The target is the C-terminal domain of a GreA/GreB transcription elongation factor from Weeksellaceae. The site spans a pair of helices and a neighboring patch of strands and loops, and the binder was a helical miniprotein of 80 residues. All structures and outcomes here were computed, not measured, with each change judged by how a structure prediction model rated the interface.

Target sequence: MKRADIITIIIEKQKGVIDSLKQTVERYKTASDMDEESTHDPEDFSQQTQAKDMQLRYEKTLKEAEQNLAFLEGELKTSHDKIERGALIETDQSFLFVGISVPVFIFESKEVVTFSDHAPVFQNIKRKNKGESIEVGSKSLQIIDFC

Starting binder: NEEDFDEDELYLLYFQARQALDQWEAENGGRVSEEEVMEFFREYVTIQFNEEQARLLAEDAKDYGDEELRRLFERYLEER

Folding the sequences together gives this model.
């Protein structure tokens, strides 16, 4: 219940990231596809090449973001009882979600903080269990439950 | 895995930081002081990155064309 509601909000925020990335890709695609018949100045050619490089990089970033959305959608049907990718952890001060990073939001008067399982903070806390204290950012949190 | 921080992953991390800042500013009425922005940003970076990652993002921010985030990362490193 808390898990599904919180993950649904995370999905909405991830969709926003994807939409922003799509717009960024389109912007660089337009810059790289400008009229090549007028592009005989070496400086103009270099700018088009740089725009193409950025387009390709953001396309890879977009693909990663889409894979993260697919991961989140799959997590609506899973549960976790330890700190691992997909876990949603209730602490005394906040909820923590492991797997991707989206902007912080409020759920039931607690912040929901998200981070990747590749983030250094994950390596520091992944062995902790219920009742233990963990350090996240400037705060010491006590693990209450896994949602 | 020592390849977890390739340049493409830095781009995603950078874009996520931009989205987090934009969302926070929108939720706070869109007119927040520079000190309020820095307080939010400091906590965000402390949670999401270590000092090495913050340094890499500050150095690469000029290549991403985001002068505001570059300045915020640099200030974070100076104050921490």
């Amino acid at each position: 219940m808390k898990r599904a509601d919180i993950i649904t909000i995370i999905i909405e925020k991830q969709k926003g990231v994807i939409d922003s990335l799509k717009q960024t890709v389109e912007r660089y695609k337009t810059a790289s596809d400008m009229d090549e018949e007028s592009t005989h100045d070496p400086e103009d050619f270099s700018q088009q090449t740089q725009a193409k490089d950025m387009q390709l990089r953001y396309e890879k970033t977009l693909k990663e973001a889409e894979q993260n959305l697919a991961f989140l959608e799959g997590e609506l049907k899973t549960s976790h009882d330890k700190i691992e990718r997909g876990a949603l952890i209730e602490t005394d001060q906040s909820f923590l979600f492991v797997g991707i990073s989206v902007p912080v939001f409020i759920f039931e008067s607690k912040e929901v903080v998200t981070f990747s399982d590749h983030a250094p903070v994950f390596q520091n806390i992944k062995r902790k269990n219920k009742g233990e204290s963990i350090e996240v950012g400037s705060k010491s949190l006590q693990i209450i439950d896994f949602c | 895995n020592e390849e977890d921080f390739d340049e493409d992953e830095l781009y995603l991390l950078y874009f996520q930081a931009r989205q987090a800042l934009d969302q926070w500013e929108a939720e706070n009425g869109g007119r927040v002081s520079e000190e309020e922005v820095m307080e939010f940003f400091r906590e965000y970076v402390t949670i999401q990155f270590n000092e090495e990652q913050a340094r890499l993002l500050a150095e690469d921010a000029k290549d991403y064309g985001d002068e505001e985030l570059r300045r915020l990362f640099e200030r974070y490193l100076e104050e921490r």

Each design was compared with the reference, the best binder up to that point. Mutations always refer to the binder.

The first design made F5Y, in an early loop with no steady hold on the target. Predicted affinity increased, and this became the reference. The tyrosine made no steady contact either, so the contacts don't explain the gain.

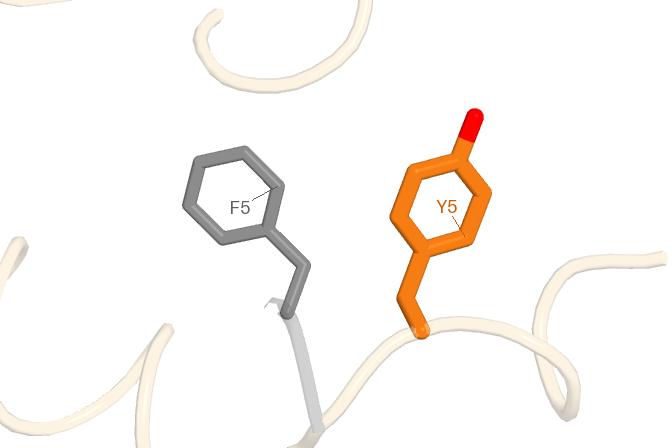
F5Y, with no target residue near enough to draw; close-ups show old side chains in gray, new ones in orange and target residues in blue. Throughout, dashed lines are the polar contacts of just the one model drawn; a bond that most other predictions lack is treated as absent in the text.

E43M replaced a helix 2 glutamate that lay against the target's G137 and S138 and hydrogen-bonded to the side chain and backbone of S138. Computed binding went down sharply. Methionine kept only the G137 contact, suggesting that a greasy side chain cannot stand in for those bonds.

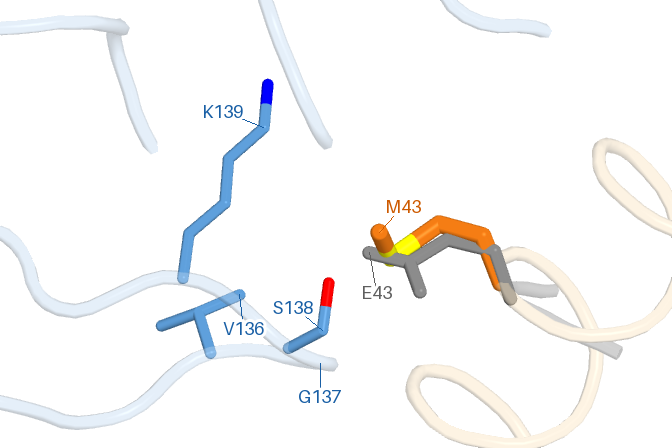
E43M beside the target's V136, G137, S138 and K139.

Next came D8F, L12E and Q48K together. In helix 1, D8 had formed a salt bridge with the target's K60, and L12 had rested on its T61. In helix 2, Q48 had hydrogen-bonded to the target's S101 and T114 backbone. Predicted affinity was far lower. The model could not place the binder reliably, and no single mutation can be blamed.

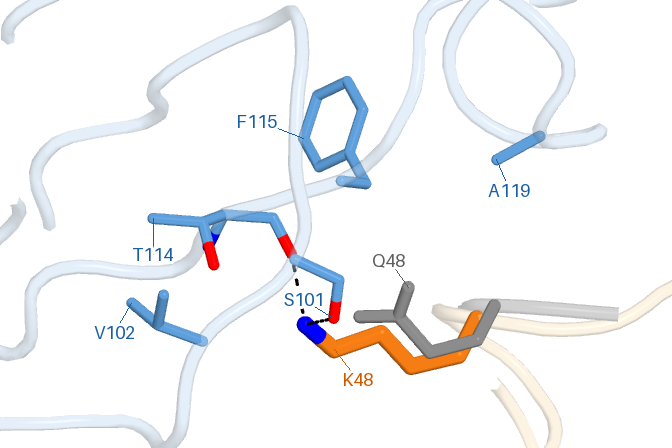
Q48K with the target's S101, V102, T114, F115 and A119.

Another design combined Q23D, T46L and Q53F. Q23, in helix 1, had leaned on the target's P103 and hydrogen-bonded to its K13 and V104 backbone. T46 had touched the target's G137, while Q53 in helix 3 had no lasting partner. By the model, this binder was much less likely to bind. D23 formed a salt bridge with K13 but lost the V104 bond, L46 still met G137, and F53 found no partner. The lost bond is one possible cause.

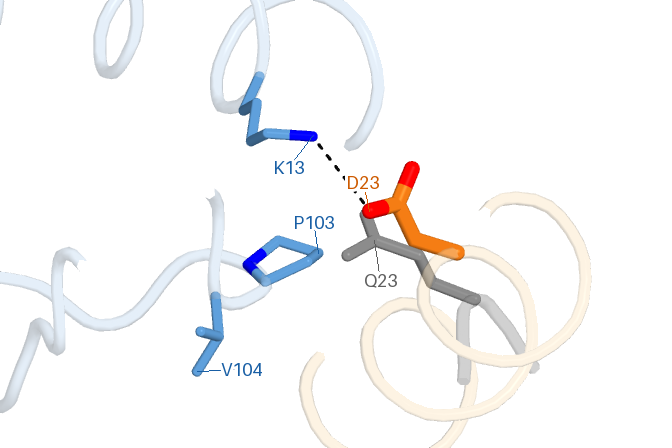
Q23D near the target's K13, P103 and V104.

F49S shrank a loop residue that only grazed the target's P120. Predicted affinity decreased. Serine grazed P120 too, so the ring may matter more for supporting the binder's own shape.

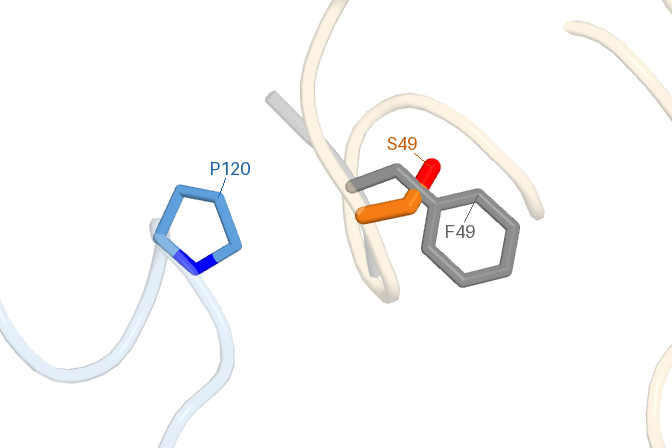
F49S next to the target's P120.

Q23I changed the glutamine that reached the target's K13, P103 and V104, this time alone. Computed binding went down. Isoleucine still sat on P103 but made neither hydrogen bond, which points to the value of glutamine's amide.

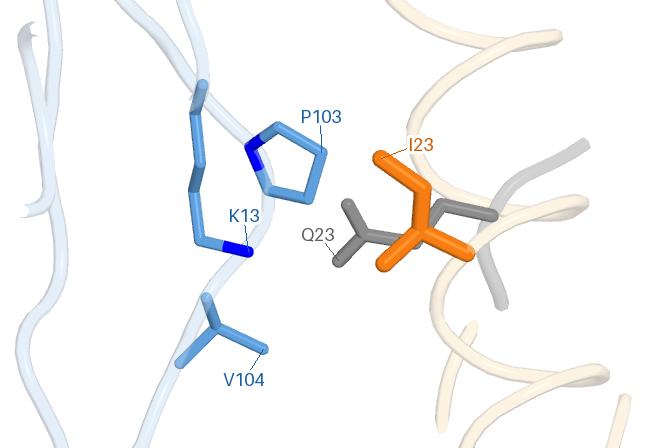
Q23I with the target's K13, P103 and V104.

I47V trimmed a helix 2 side chain nestled among the target's V113, F115, V136 and G137. The result was less likely to bind, by the model. Of those residues, valine reached only V136, and was probably too short to fill this hydrophobic patch.

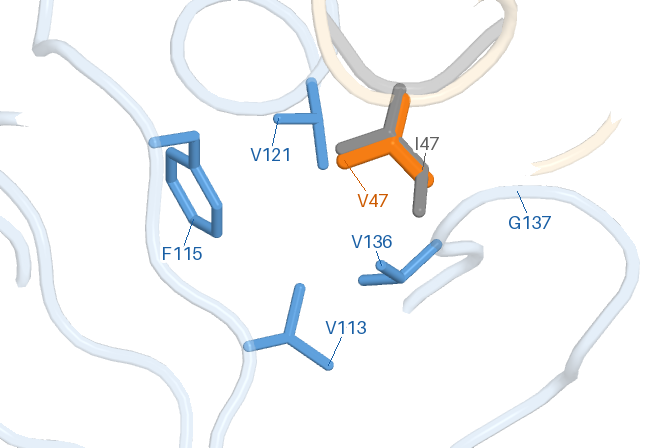
I47V among the target's V113, F115, V121, V136 and G137.

Y11E, Y14F and E25K all fell in helix 1. Only Y11 had a steady partner, packing against the target's R57 and hydrogen-bonding to it. Predicted affinity was essentially unchanged, and the reference stayed. E11 formed a salt bridge with R57, perhaps making up for the ring, while F14 and K25 made no regular contact.

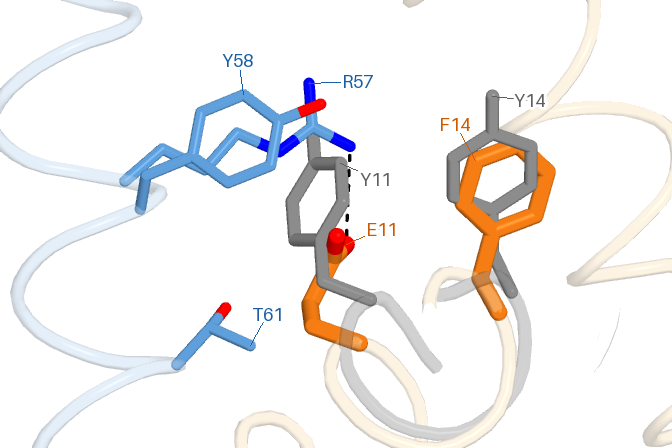
Y11E and Y14F near the target's R57, Y58 and T61.

E9A removed a helix 1 charge that had no consistent contact with the target. Predicted affinity was lower. Alanine merely brushed the target's E64. E9 had bonded to the target's H118 in the previous design, so it may make an occasional useful contact.

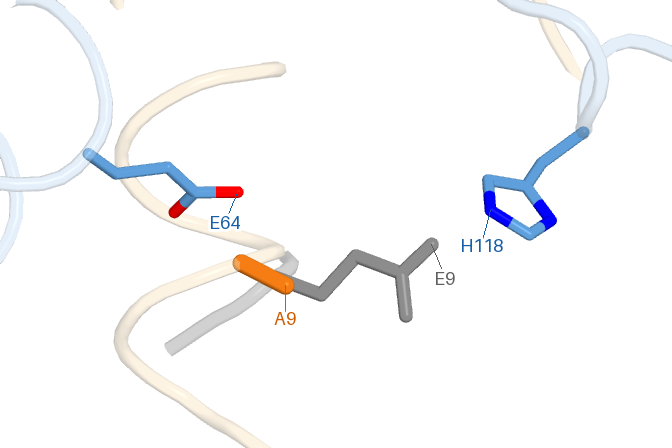
E9A with the target's E64 and H118.

D8K reversed the charge of the aspartate paired with the target's K60. Computed binding fell. The salt bridge was gone and the lysine only skimmed the target's E64, consistent with K60 favoring an acidic neighbor.

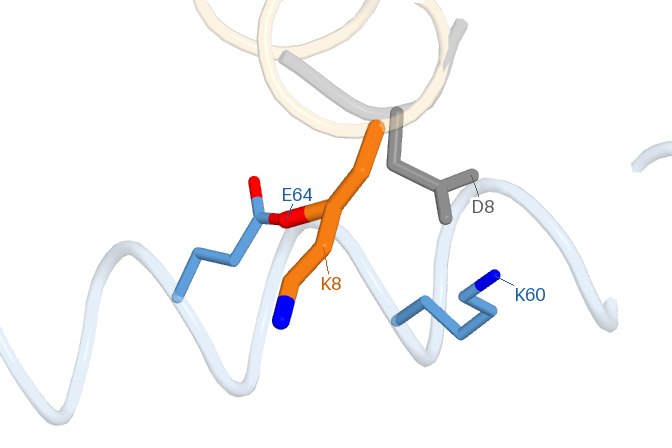
D8K near the target's K60 and E64.

E43S put a small polar residue in place of the glutamate bonded to the target's S138. Predicted affinity decreased. Serine made no steady contact, probably for lack of reach. Both replacements at this position lost the S138 bonds, though the contacts don't say why methionine cost more.

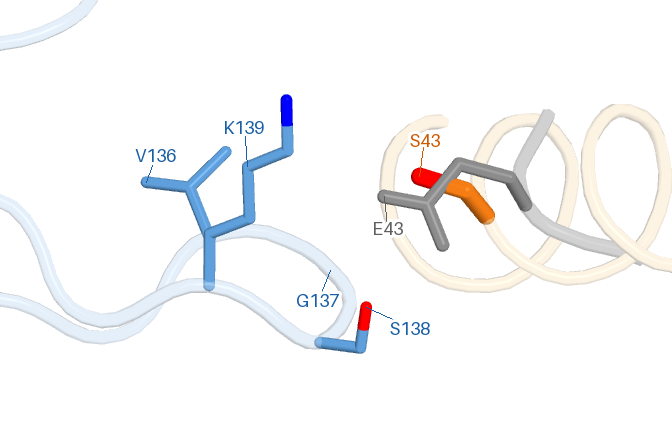
E43S beside the target's V136, G137, S138 and K139.

F15Q swapped out a helix 1 ring that lay across the target's V17, S20, L21 and Y58. The model rated this design less likely to bind. Glutamine hydrogen-bonded to Y58 and touched the target's T61, but left V17, S20 and L21. A new polar bond apparently did not repay the lost nonpolar packing.

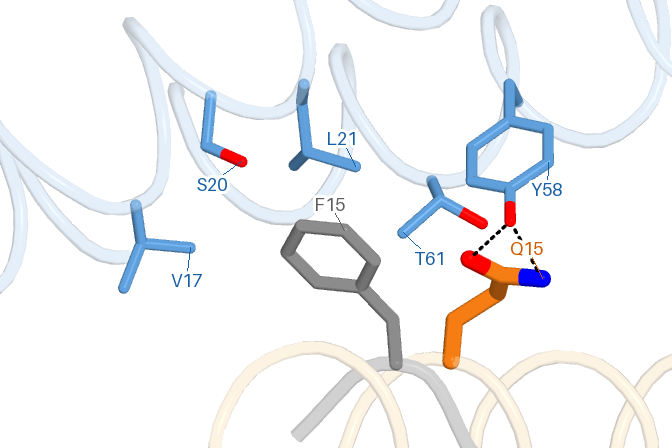
F15Q among the target's V17, S20, L21, Y58 and T61.

Y14L altered a helix 1 tyrosine with no regular target partner. Computed binding held about level, and the mutation was not kept. Leucine had no partner either, so this position seems tolerant.

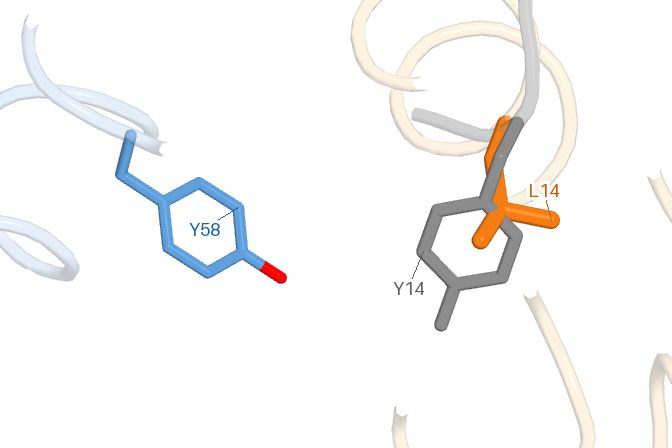
Y14L near the target's Y58.

Q48R lengthened the residue bonded to the target's S101 and T114 backbone and added a positive charge. Predicted affinity hardly moved, leaving the reference in place. Arginine preserved both bonds, which suggests that they matter more than the exact residue. The earlier lysine came with other mutations and was no clean test of this.

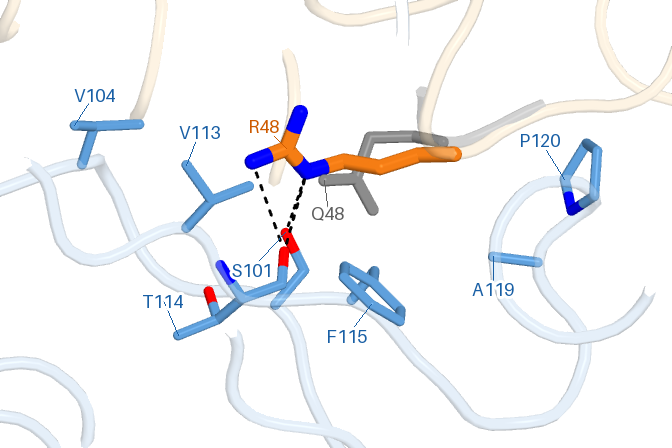
Q48R with the target's S101, V104, V113, T114, F115, A119 and P120.

E7Q, F15I and Q48G were then made together. E7, in helix 1, had only lightly touched the target's R57. F15 had covered the target's V17, S20, L21 and Y58, and Q48 had bonded to its S101 and T114. Computed binding dropped steeply, and the model found no dependable placement. Losing both the ring and the amide is a plausible cause, but their shares can't be separated.

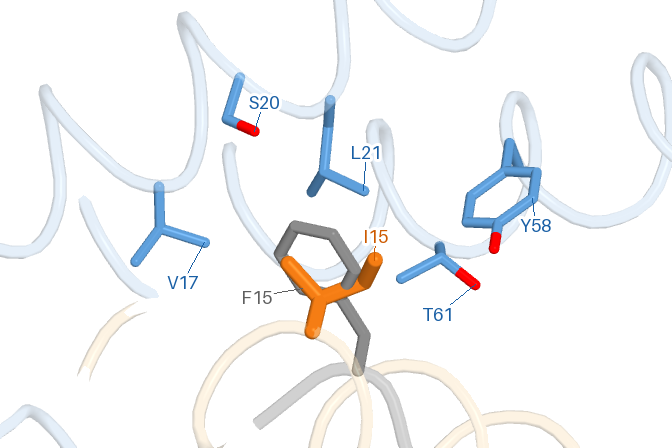
F15I among the target's V17, S20, L21, Y58 and T61.

The next design combined Y14F, Q19L and Y64F. Y14 had no steady contact, Q19 in helix 1 just brushed the target's S20 and P103, and the loop residue Y64 rested on the target's M54. Predicted affinity was higher, and all three were carried into the new reference. L19 settled against the target's V17 and S20, F14 grazed its Y58, and the backbone of F64 hydrogen-bonded to Y58. The binder's F15 traded the target's V17 for T24, and its E9 bonded to the target's H118. Leucine suits a nonpolar neighbor like V17, but none of these mutations was tested alone.

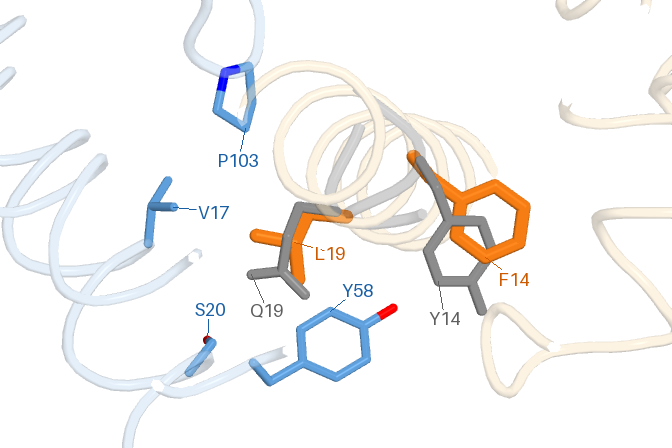
Q19L and Y14F with the target's V17, S20, Y58 and P103.

V32A shortened a loop residue that had no lasting target contact. Computed binding went down. Alanine made none either, but elsewhere the binder's F15, Q48 and F64 lost contacts with the target's T24, F115 and Y58, respectively. Any effect was probably indirect, through the binder's fold.

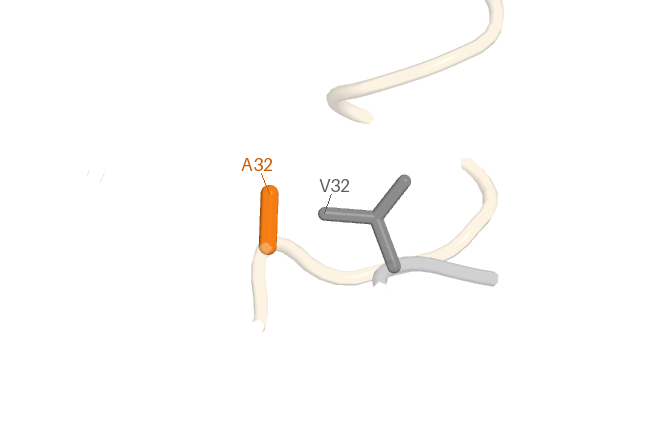
V32A, with no target residue close enough to draw.

E2N, Q23L and F49L were tried as a set. E2, near the start of the chain, had no steady partner. Q23 lay on the target's P103 and bonded to its V104 backbone, and F49 skimmed its P120. Predicted affinity decreased. N2 remained unpaired and L49 still skimmed P120, while L23 kept P103 but lost the V104 bond. Every replacement for Q23 lost that bond, although the other mutations may have contributed here.

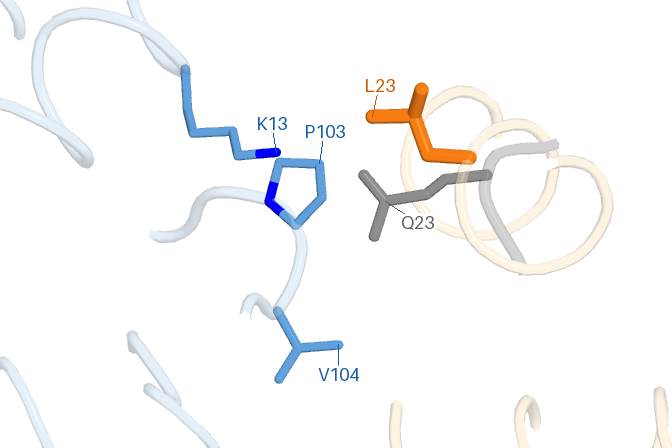
Q23L near the target's K13, P103 and V104.

The best design overall carried F5Y, Y14F, Q19L and Y64F. Its predicted affinity was far higher than that of the starting binder, and the model was confident in its interface.

Final binder: NEEDYDEDELYLLFFQARLALDQWEAENGGRVSEEEVMEFFREYVTIQFNEEQARLLAEDAKDFGDEELRRLFERYLEER

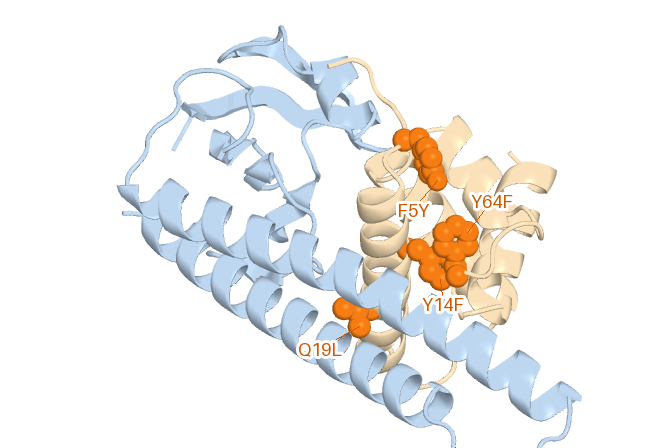
The final complex, with the target in pale blue, the binder in pale orange and the changed side chains as orange spheres.

Against the target's helices, the predictions favor a large nonpolar ring at binder position 15, covering the target's S20, L21, T24 and Y58. The best design also had leucines at 12 and 19, against the target's T61 and V17, though neither was tested alone. Acidic residues are favored at 8, near the target's K60, and at 9, near its H118.

Against the strands and loops, the predictions favor isoleucine at binder position 47, filling the patch around the target's V136, together with long polar side chains. These are glutamine at 23 for the target's V104 backbone, glutamate at 43 for its S138, and glutamine or arginine at 48 for its S101 and T114.

The predictions argue against replacing the hydrogen-bonding residues at 23 and 43 with greasy or short ones, putting a positive charge at 8, making 15 polar or shrinking 47. Binder position 14 appears flexible, but little contact does not make a residue free to change: the model preferred tyrosine at 5, valine at 32 and phenylalanine at 49.